Designing a minibinder against an Actinokineospora anti-sigma factor antagonist

The target is an anti-sigma factor antagonist from Actinokineospora: MNDFNHTVSTDPGRVVVTVEGELDMHTSVEFKQVLMDLVADDTDLLVDLSGLTFVDSSGLSAFIAVHKSTLNHERASLLLARVPPFLNRILAVTGLAAVLPIAGAQANS

The starting design is a 74-residue minibinder: PSLEEEIEAAFLDYLDRLIRKAREAPEDDPELRELVREAARRVLRLIERLAEENPERAEEFREEMSFPLEKYLN

Co-folded model of the target and the binder:
């Protein structure tokens, strides 16, 4: 059983989802649904990834799907924050760094 | 498995190969690059087969998947 936890908090004007642990085929289904529900509610969503220690293709696919969903909800958005270095490398190699909205220093690529 | 399930599985395999490339080959590795391109081509061939039966559904897959695939198809 892989450890994965998320915490949802409400900031002015947005919802912050903070994650910890490993995002894989066992944990990504529920996490994806949490984010999709927030998008369906027209939420400005910030996902704090600083506690993420592992992601596989299932986890990456979840982020792609959530991003696609925001394109169908003009009042919803997704912003990825505090992306760990290992994930920045994956996003660069996949080309997703140019697609997924990333806060801060990683947007200079 | 259905053709849609095959497309999803092939796309996950493609992403697995990209993740492997990001982790294991900070410099370009021609063998790993070809494995990535092979997986990308397979996804596209499956989507084209779906388009013969359900073109609207195939277009949905293209919209979701095309940007990550385009980097390695040239």
């Amino acid at each position: 059983m892989n450890d994965f936890n998320h915490t949802v908090s409400t900031d002015p004007g947005r919802v912050v989802v903070t994650v910890e642990g490993e995002l894989d085929m066992h944990t990504s289904v529920e996490f994806k649904q949490v984010l999709m529900d927030l998008v369906a509610d027209d939420t400005d969503l910030l996902v704090d990834l600083s506690g993420l220690t592992f992601v596989d293709s299932s986890g990456l696919s979840a982020f792609i799907a959530v991003h696609k969903s925001t394109l169908n909800h003009e009042r919803a958005s997704l912003l990825l924050a505090r992306v760990p270095p290992f994930l920045n490398r994956i996003l660069a190699v996949t080309g997703l760094a140019a697609v997924l909205p990333i806060a801060g220093a990683q947007a200079n690529s | 498995p259905s053709l849609e399930e095959e497309i999803e599985a092939a796309f996950l395999d493609y992403l697995d190969r990209l993740i492997r490339k990001a982790r294991e080959a900070p410099e370009d590795d021609p063998e790993l690059r070809e494995l990535v391109r092979e997986a990308a081509r397979r996804v596209l061939r499956l989507i084209e087969r779906l388009a013969e039966e359900n073109p609207e559904r195939a277009e949905e897959f293209r919209e979701e998947m095309s940007f990550p695939l385009e980097k390695y198809l040239n």

All structures and binding effects here are computed, not measured.

Round 1 tests p.Leu18Ala and p.Lys21Ile in the binder's first helix, and the predicted verdict is strongly beneficial. Leu18 rested on the target's Thr94, while the smaller Ala18 touches both Val93 and Thr94. Ile21 meets Val93 as the lysine did, but with a wholly nonpolar side chain. The binder's Tyr14 gains a hydrogen bond to the Thr94 backbone, although its Lys71 loses two backbone hydrogen bonds. The helix may sit closer, but neither mutation can take sole credit. This variant becomes the template, the design that further mutations build on.

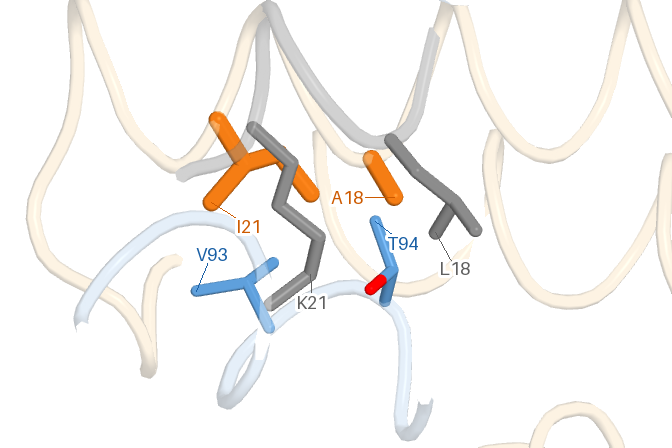
p.Leu18Ala and p.Lys21Ile beside the target's Val93 and Thr94, with old side chains gray, new ones orange and target residues blue. In every panel, a dashed line is a polar contact in that particular model; the description keeps to bonds found in a majority of the models.

In round 2, with p.Tyr14Asn, p.Arg23Leu and p.Glu64Asp, predicted binding falls far behind the template's. Asn14 loses the hydrogen bond to the target's Thr94. Leu23 exchanges the target's Phe54 and a hydrogen bond to the Val55 backbone for contact with Phe86 and Ile90. Asp64, in the third helix, still forms a salt bridge with the target's Lys68, so suspicion falls on the other two mutations. The template stays.

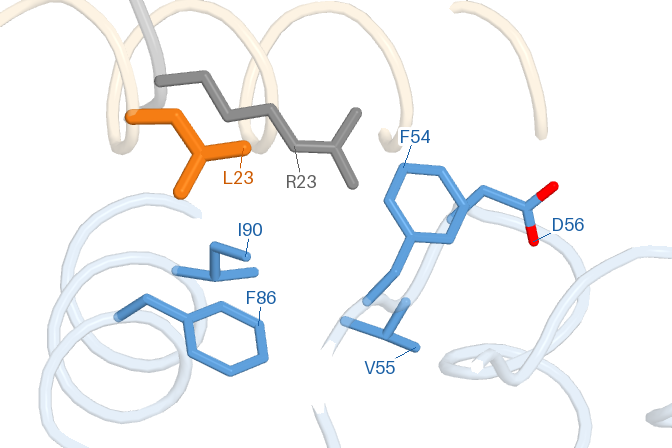
p.Arg23Leu near the target's Phe54, Val55, Phe86 and Ile90.

Following p.Ala18Leu and p.Glu64Ala in round 3, modelled binding is sharply reduced. Leu18 touches the same target residues as alanine, Val93 and Thr94, but the binder's Tyr14 loses its hydrogen bond, as though the extra bulk pushes the helix away. Ala64 has no charge to pair with the target's Lys68 and only grazes it. Either could be costly, and both are dropped.

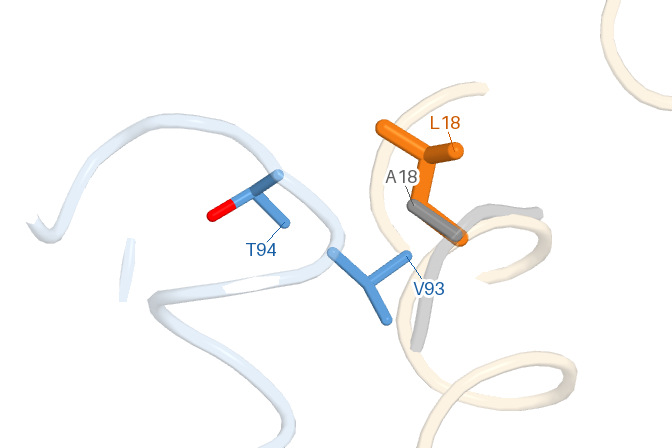
p.Ala18Leu against the target's Val93 and Thr94.

For p.Ala18Ser and p.Ala22Gln in round 4, the model predicts impaired binding. Ser18 keeps the target's Thr94 but loses Val93. Gln22 lies against the target's Arg89, Ile90 and Val93 as alanine did, without the backbone hydrogen bond to Arg89. Polar groups probably suit this largely greasy surface poorly, and both alanines remain.

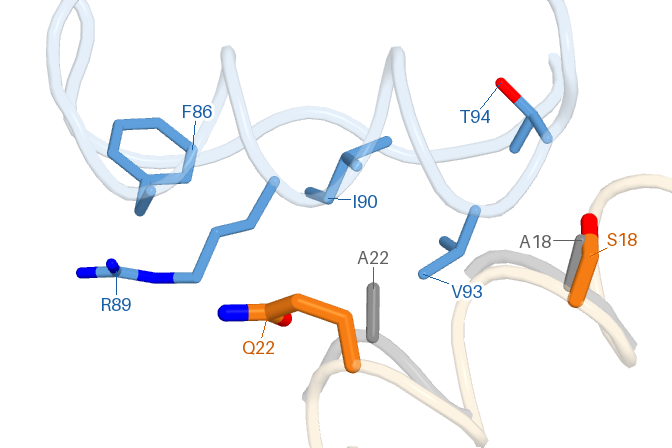
p.Ala22Gln and p.Ala18Ser with the target's Arg89, Ile90, Val93 and Thr94.

Round 5 combines p.Tyr14Val, p.Ala22Val and p.Arg23Lys, and the computed verdict is detrimental. Val14 makes no lasting target contact, and Lys23 keeps the target's Phe54 but not the bond to Val55. Val22 loses the backbone hydrogen bond to the target's Arg89 just as glutamine did, hinting that size matters here as well as polarity. None is kept.

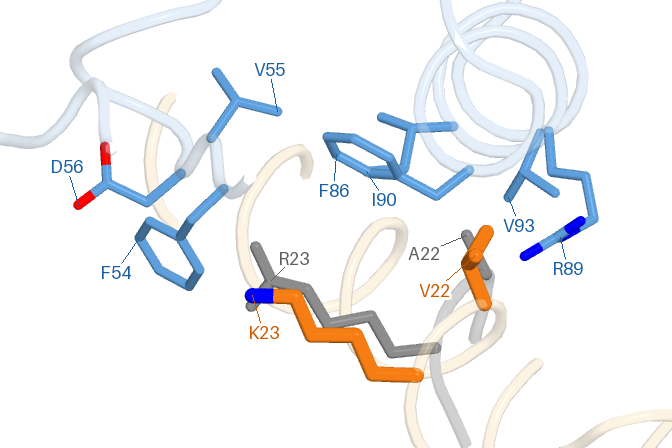
p.Ala22Val and p.Arg23Lys among the target's Phe54, Val55, Arg89, Ile90 and Val93.

With p.Glu27Asn and p.Tyr72His in round 6, predicted binding resembles the template's. Binder position 27 is in a loop and has no stable target contact either way. In the third helix, His72 loses tyrosine's packing against the target's Val93 but preserves the hydrogen bond to its backbone, which may be the more important interaction. The template is unchanged.

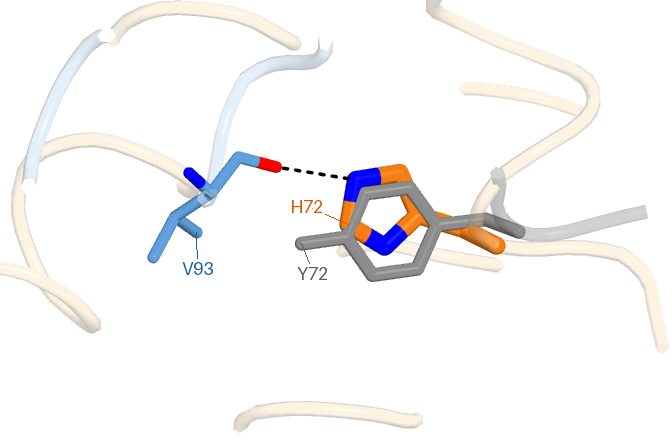
p.Tyr72His beside the target's Val93.

After p.Arg23Trp and p.Glu64Asp in round 7, expected binding is essentially unaltered. Trp23 leaves the target's Phe54 and Val55 for Phe86 and Ile90, where its broad ring may make up for the lost hydrogen bond. Asp64 keeps the salt bridge to the target's Lys68. This suggests that aspartate was not the main problem in round 2, though neither mutation is adopted.

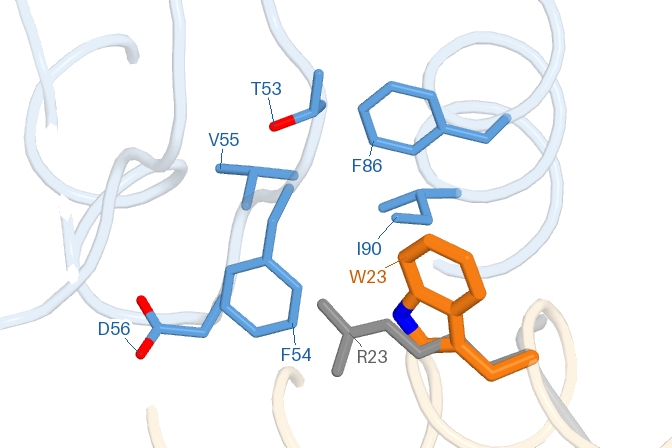
p.Arg23Trp near the target's Phe54, Val55, Phe86 and Ile90.

Round 8 brings p.Ala25Thr and p.Glu27Asp, and the model reports about the same binding. Loop residue 25 bonds to the target's Arg89 through its own backbone, which threonine can do as well as alanine. Asp27, like the glutamate, stays clear of the target. The template carries on.

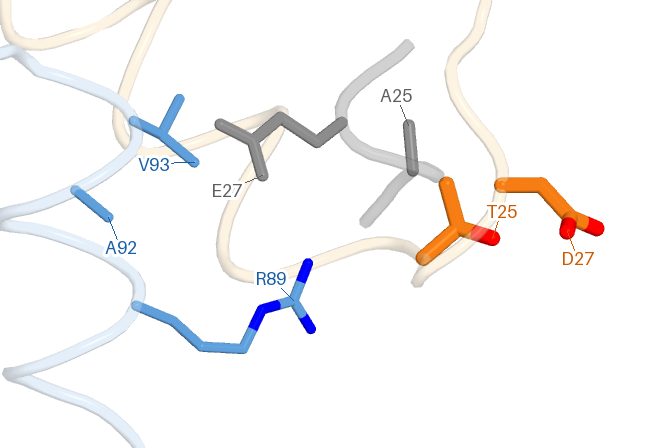
p.Ala25Thr and p.Glu27Asp with the target's Arg89, Ala92 and Val93.

Round 9 pairs p.Tyr14Asn with p.Glu64Leu, and the prediction comes out unfavorable. Asn14 again fails to hold the target's Thr94. Leu64 lies against the target's Ile64 and Lys68, trading a salt bridge for nonpolar contact. That contact apparently cannot cover the combined losses, and the pair is discarded.

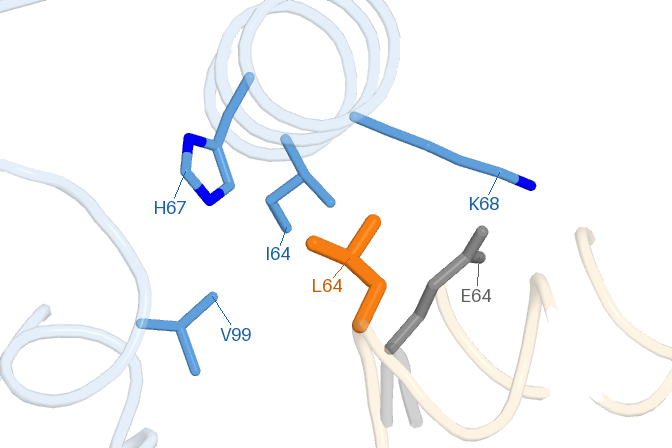
p.Glu64Leu facing the target's Ile64, His67 and Lys68.

In round 10, with p.Ala25Leu and p.Tyr72Ile, modelled binding trails the template's. Leu25 retains the backbone bond to the target's Arg89. Ile72 shifts to the target's Thr94 and Gly95 and has no side-chain donor for the Val93 backbone. Since histidine kept that bond and was tolerated, its loss is the likelier cause. Neither mutation survives.

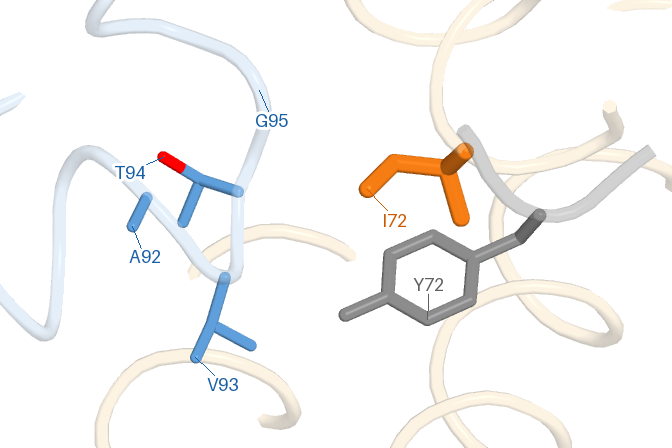
p.Tyr72Ile near the target's Val93, Thr94 and Gly95.

Following p.Phe67Ile and p.Tyr72Trp in round 11, predicted binding is enhanced. The binder's Phe67 only brushed the target's Val99, whereas Ile67 settles against it. Trp72 keeps both the packing on the target's Val93 and the hydrogen bond to its backbone, as a large ring with an NH donor is equipped to do. Either may supply the gain, and both enter the template.

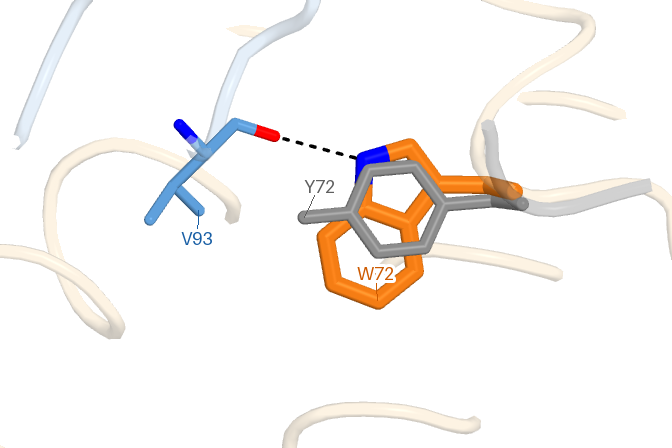
p.Tyr72Trp against the target's Val93.

For p.Leu15Lys, p.Ala18Ile and p.Ile19Val in round 12, the model predicts severely impaired binding. It cannot place the binder reliably, so the new contacts are unknown. In the template, Leu15 covers the target's Ser57, Leu60 and Thr94, Ala18 touches Thr94, and Ile19 covers Asp56, Ser57, Leu60 and Ile90. Burying a charge, crowding position 18 and shortening position 19 could each disrupt this core. The template stands.

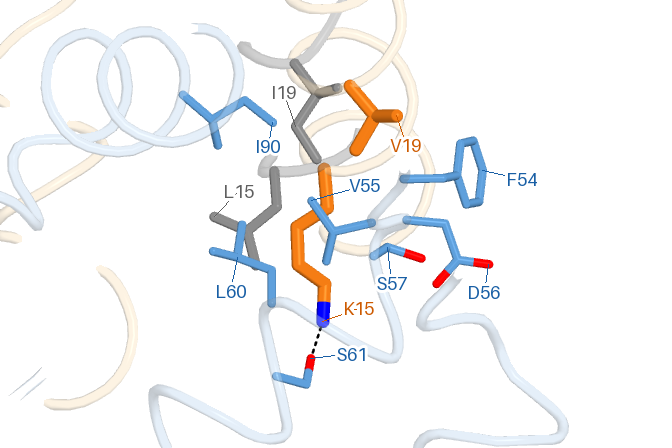
p.Ile19Val and p.Leu15Lys with the target's Asp56, Ser57, Leu60 and Ile90.

Round 13 tries p.Asp16Arg and p.Arg23Lys, and the computed effect is detrimental. The binder's Asp16 hydrogen-bonds to the target's Ser57, which the long Arg16 only skims. Lys23 keeps the bond to the target's Val55 backbone this time but loses Phe54, perhaps because it lacks arginine's flat end group. Both are set aside.

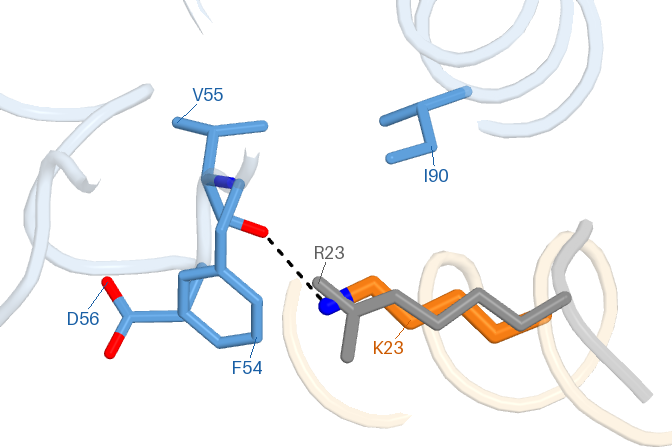
p.Arg23Lys beside the target's Phe54 and Val55.

With p.Glu6Gln, p.Tyr14Phe and p.Val43Ala in round 14, predicted binding surpasses the template's. Binder positions 6 and 43 have no lasting target contact before or after. Phe14 gives up the hydrogen bond to the target's Thr94 and hardly touches it, while the binder's Lys71 picks up the target's Gly95. These contacts do not explain the gain. They do suggest that the earlier asparagine and valine variants may have missed the aromatic ring more than the hydroxyl. All three mutations join the template.

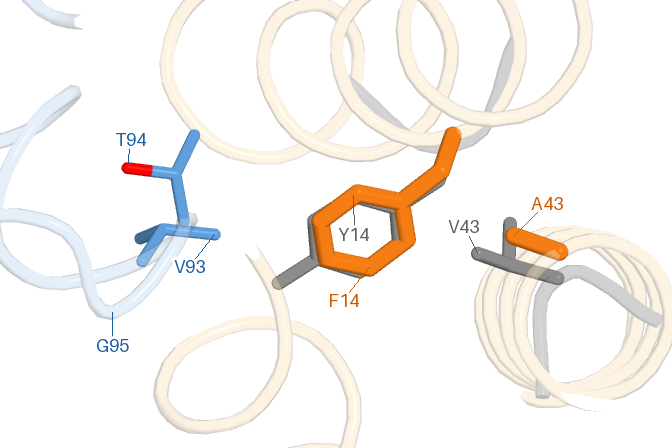
p.Tyr14Phe and p.Val43Ala, with the target's Val93, Thr94 and Gly95.

After p.Ala25Gly, p.Leu32Lys and p.Glu70Asp in round 15, expected binding improves. The binder's Ala25 was by now only grazing the target's Arg89, and none of the three new residues holds a target contact. The interface offers no explanation, though an effect on the binder's own shape is possible. All three are carried forward.

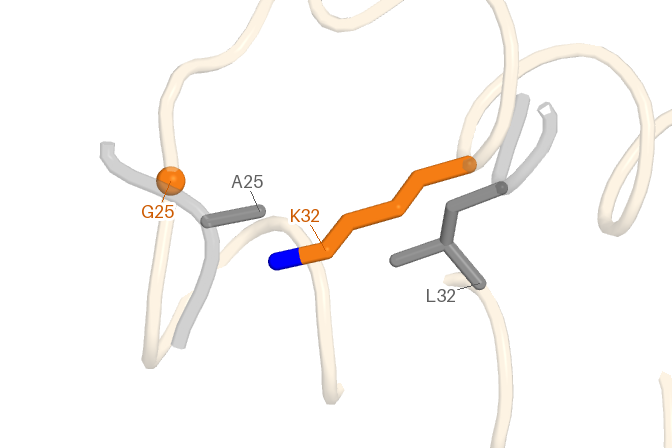
p.Ala25Gly and p.Leu32Lys, with no target residue close enough to be drawn.

Round 16 introduces p.Phe11Met and p.Ile19Tyr, and the model reports much weaker binding. Met11 loses phenylalanine's contact with the target's Ile64. Tyr19 gains a hydrogen bond to the target's Val55 backbone but leaves Ser57 and Leu60. Meanwhile the binder's Arg23 loses its own bond to Val55, and Leu15 slips off the target's Ser57 and Thr94. Tyrosine seems too large for this site, and the template is retained.

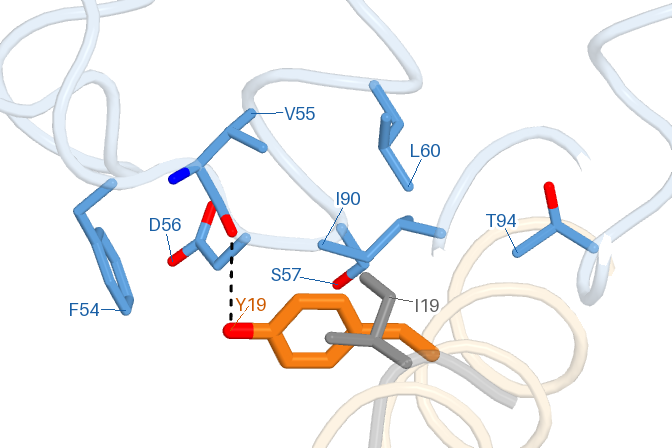
p.Ile19Tyr among the target's Val55, Asp56, Ser57, Leu60 and Ile90.

Round 17 tests p.Ala22Leu, p.Glu60Leu and p.Glu64Arg, and the predicted verdict is strongly detrimental. Leu22 loses the target's Arg89, and the binder's Ile21 comes off the target's Val93, again suggesting crowding. Binder position 60 gives up a faint contact with the target's Lys68, and Arg64 replaces the salt bridge to that lysine with a like charge. None is adopted.

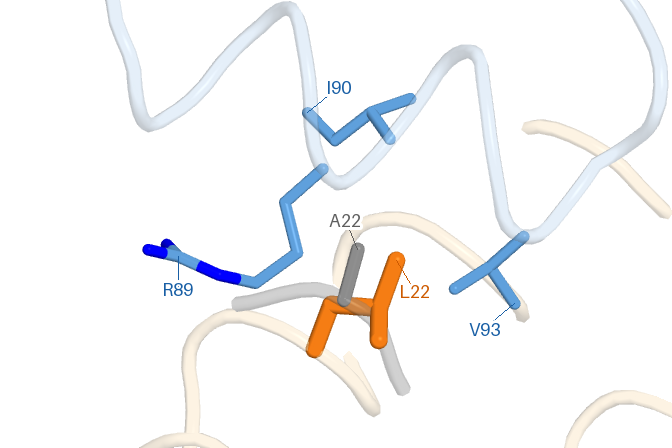
p.Ala22Leu against the target's Arg89, Ile90 and Val93.

In round 18, with p.Asp16Glu, p.Ile67Val and p.Pro68Gly, computed binding drops far below the template's. Glu16 touches the target's Ser57 without the hydrogen bond, while Val67 still reaches the target's Val99. The binder's Pro68 nestled against the target's Gly95 and Leu96, but Gly68 only brushes Thr94 and Gly95. The lost bond and the lost rigid ring are both plausible causes, and the template stays.

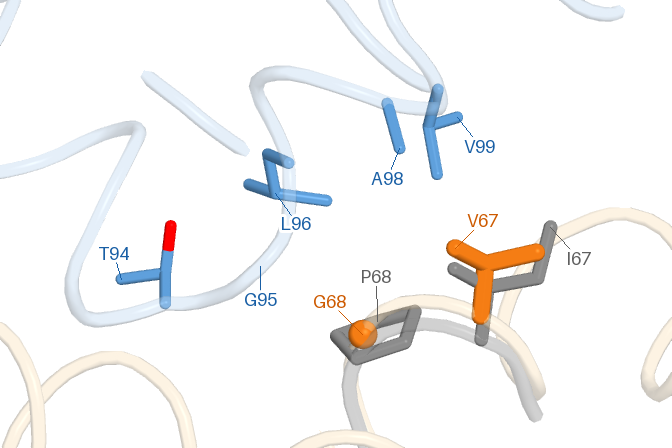
p.Pro68Gly and p.Ile67Val near the target's Gly95, Leu96 and Val99.

The best design overall is the round 15 template, which has a confidently modelled interface and is predicted to bind far better than the start: PSLEEQIEAAFLDFLDRAIRIAREGPEDDPEKRELVREAARRALRLIERLAEENPERAEEFREEMSIPLDKWLN

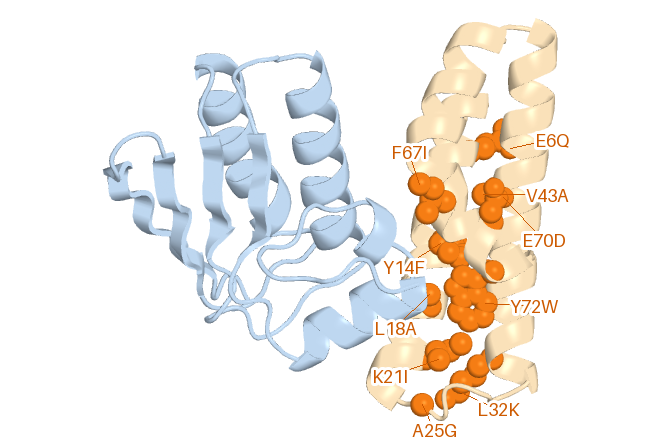
The final complex, with the target pale blue, the binder pale orange and side chains that differ from the start as orange spheres.

For this target, the predictions favor a first helix with a closely fitted nonpolar face. Binder Leu15 and Ile19 form its center, over the target's Ser57, Leu60, Ile90 and Thr94, flanked by Phe11 on the target's Ile64 and Ile21 on Val93. Alanine is preferred at binder positions 18 and 22, and an aromatic ring at 14. At the edge, binder Asp16 bonds to the target's Ser57, and Arg23 engages Phe54 and Val55, with tryptophan a tolerated alternative.

In the binder's third helix, they favor an acid at 64 for the target's Lys68, isoleucine at 67 for Val99, proline at 68 for Gly95 and Leu96, and a hydrogen-bonding ring at 72 for the Val93 backbone. They disfavor bulk or polarity at binder positions 18 and 22, a charge at 15, resizing 19, lengthening 16 and removing the acid at 64. Because mutations always came in groups, each of these preferences is an inference.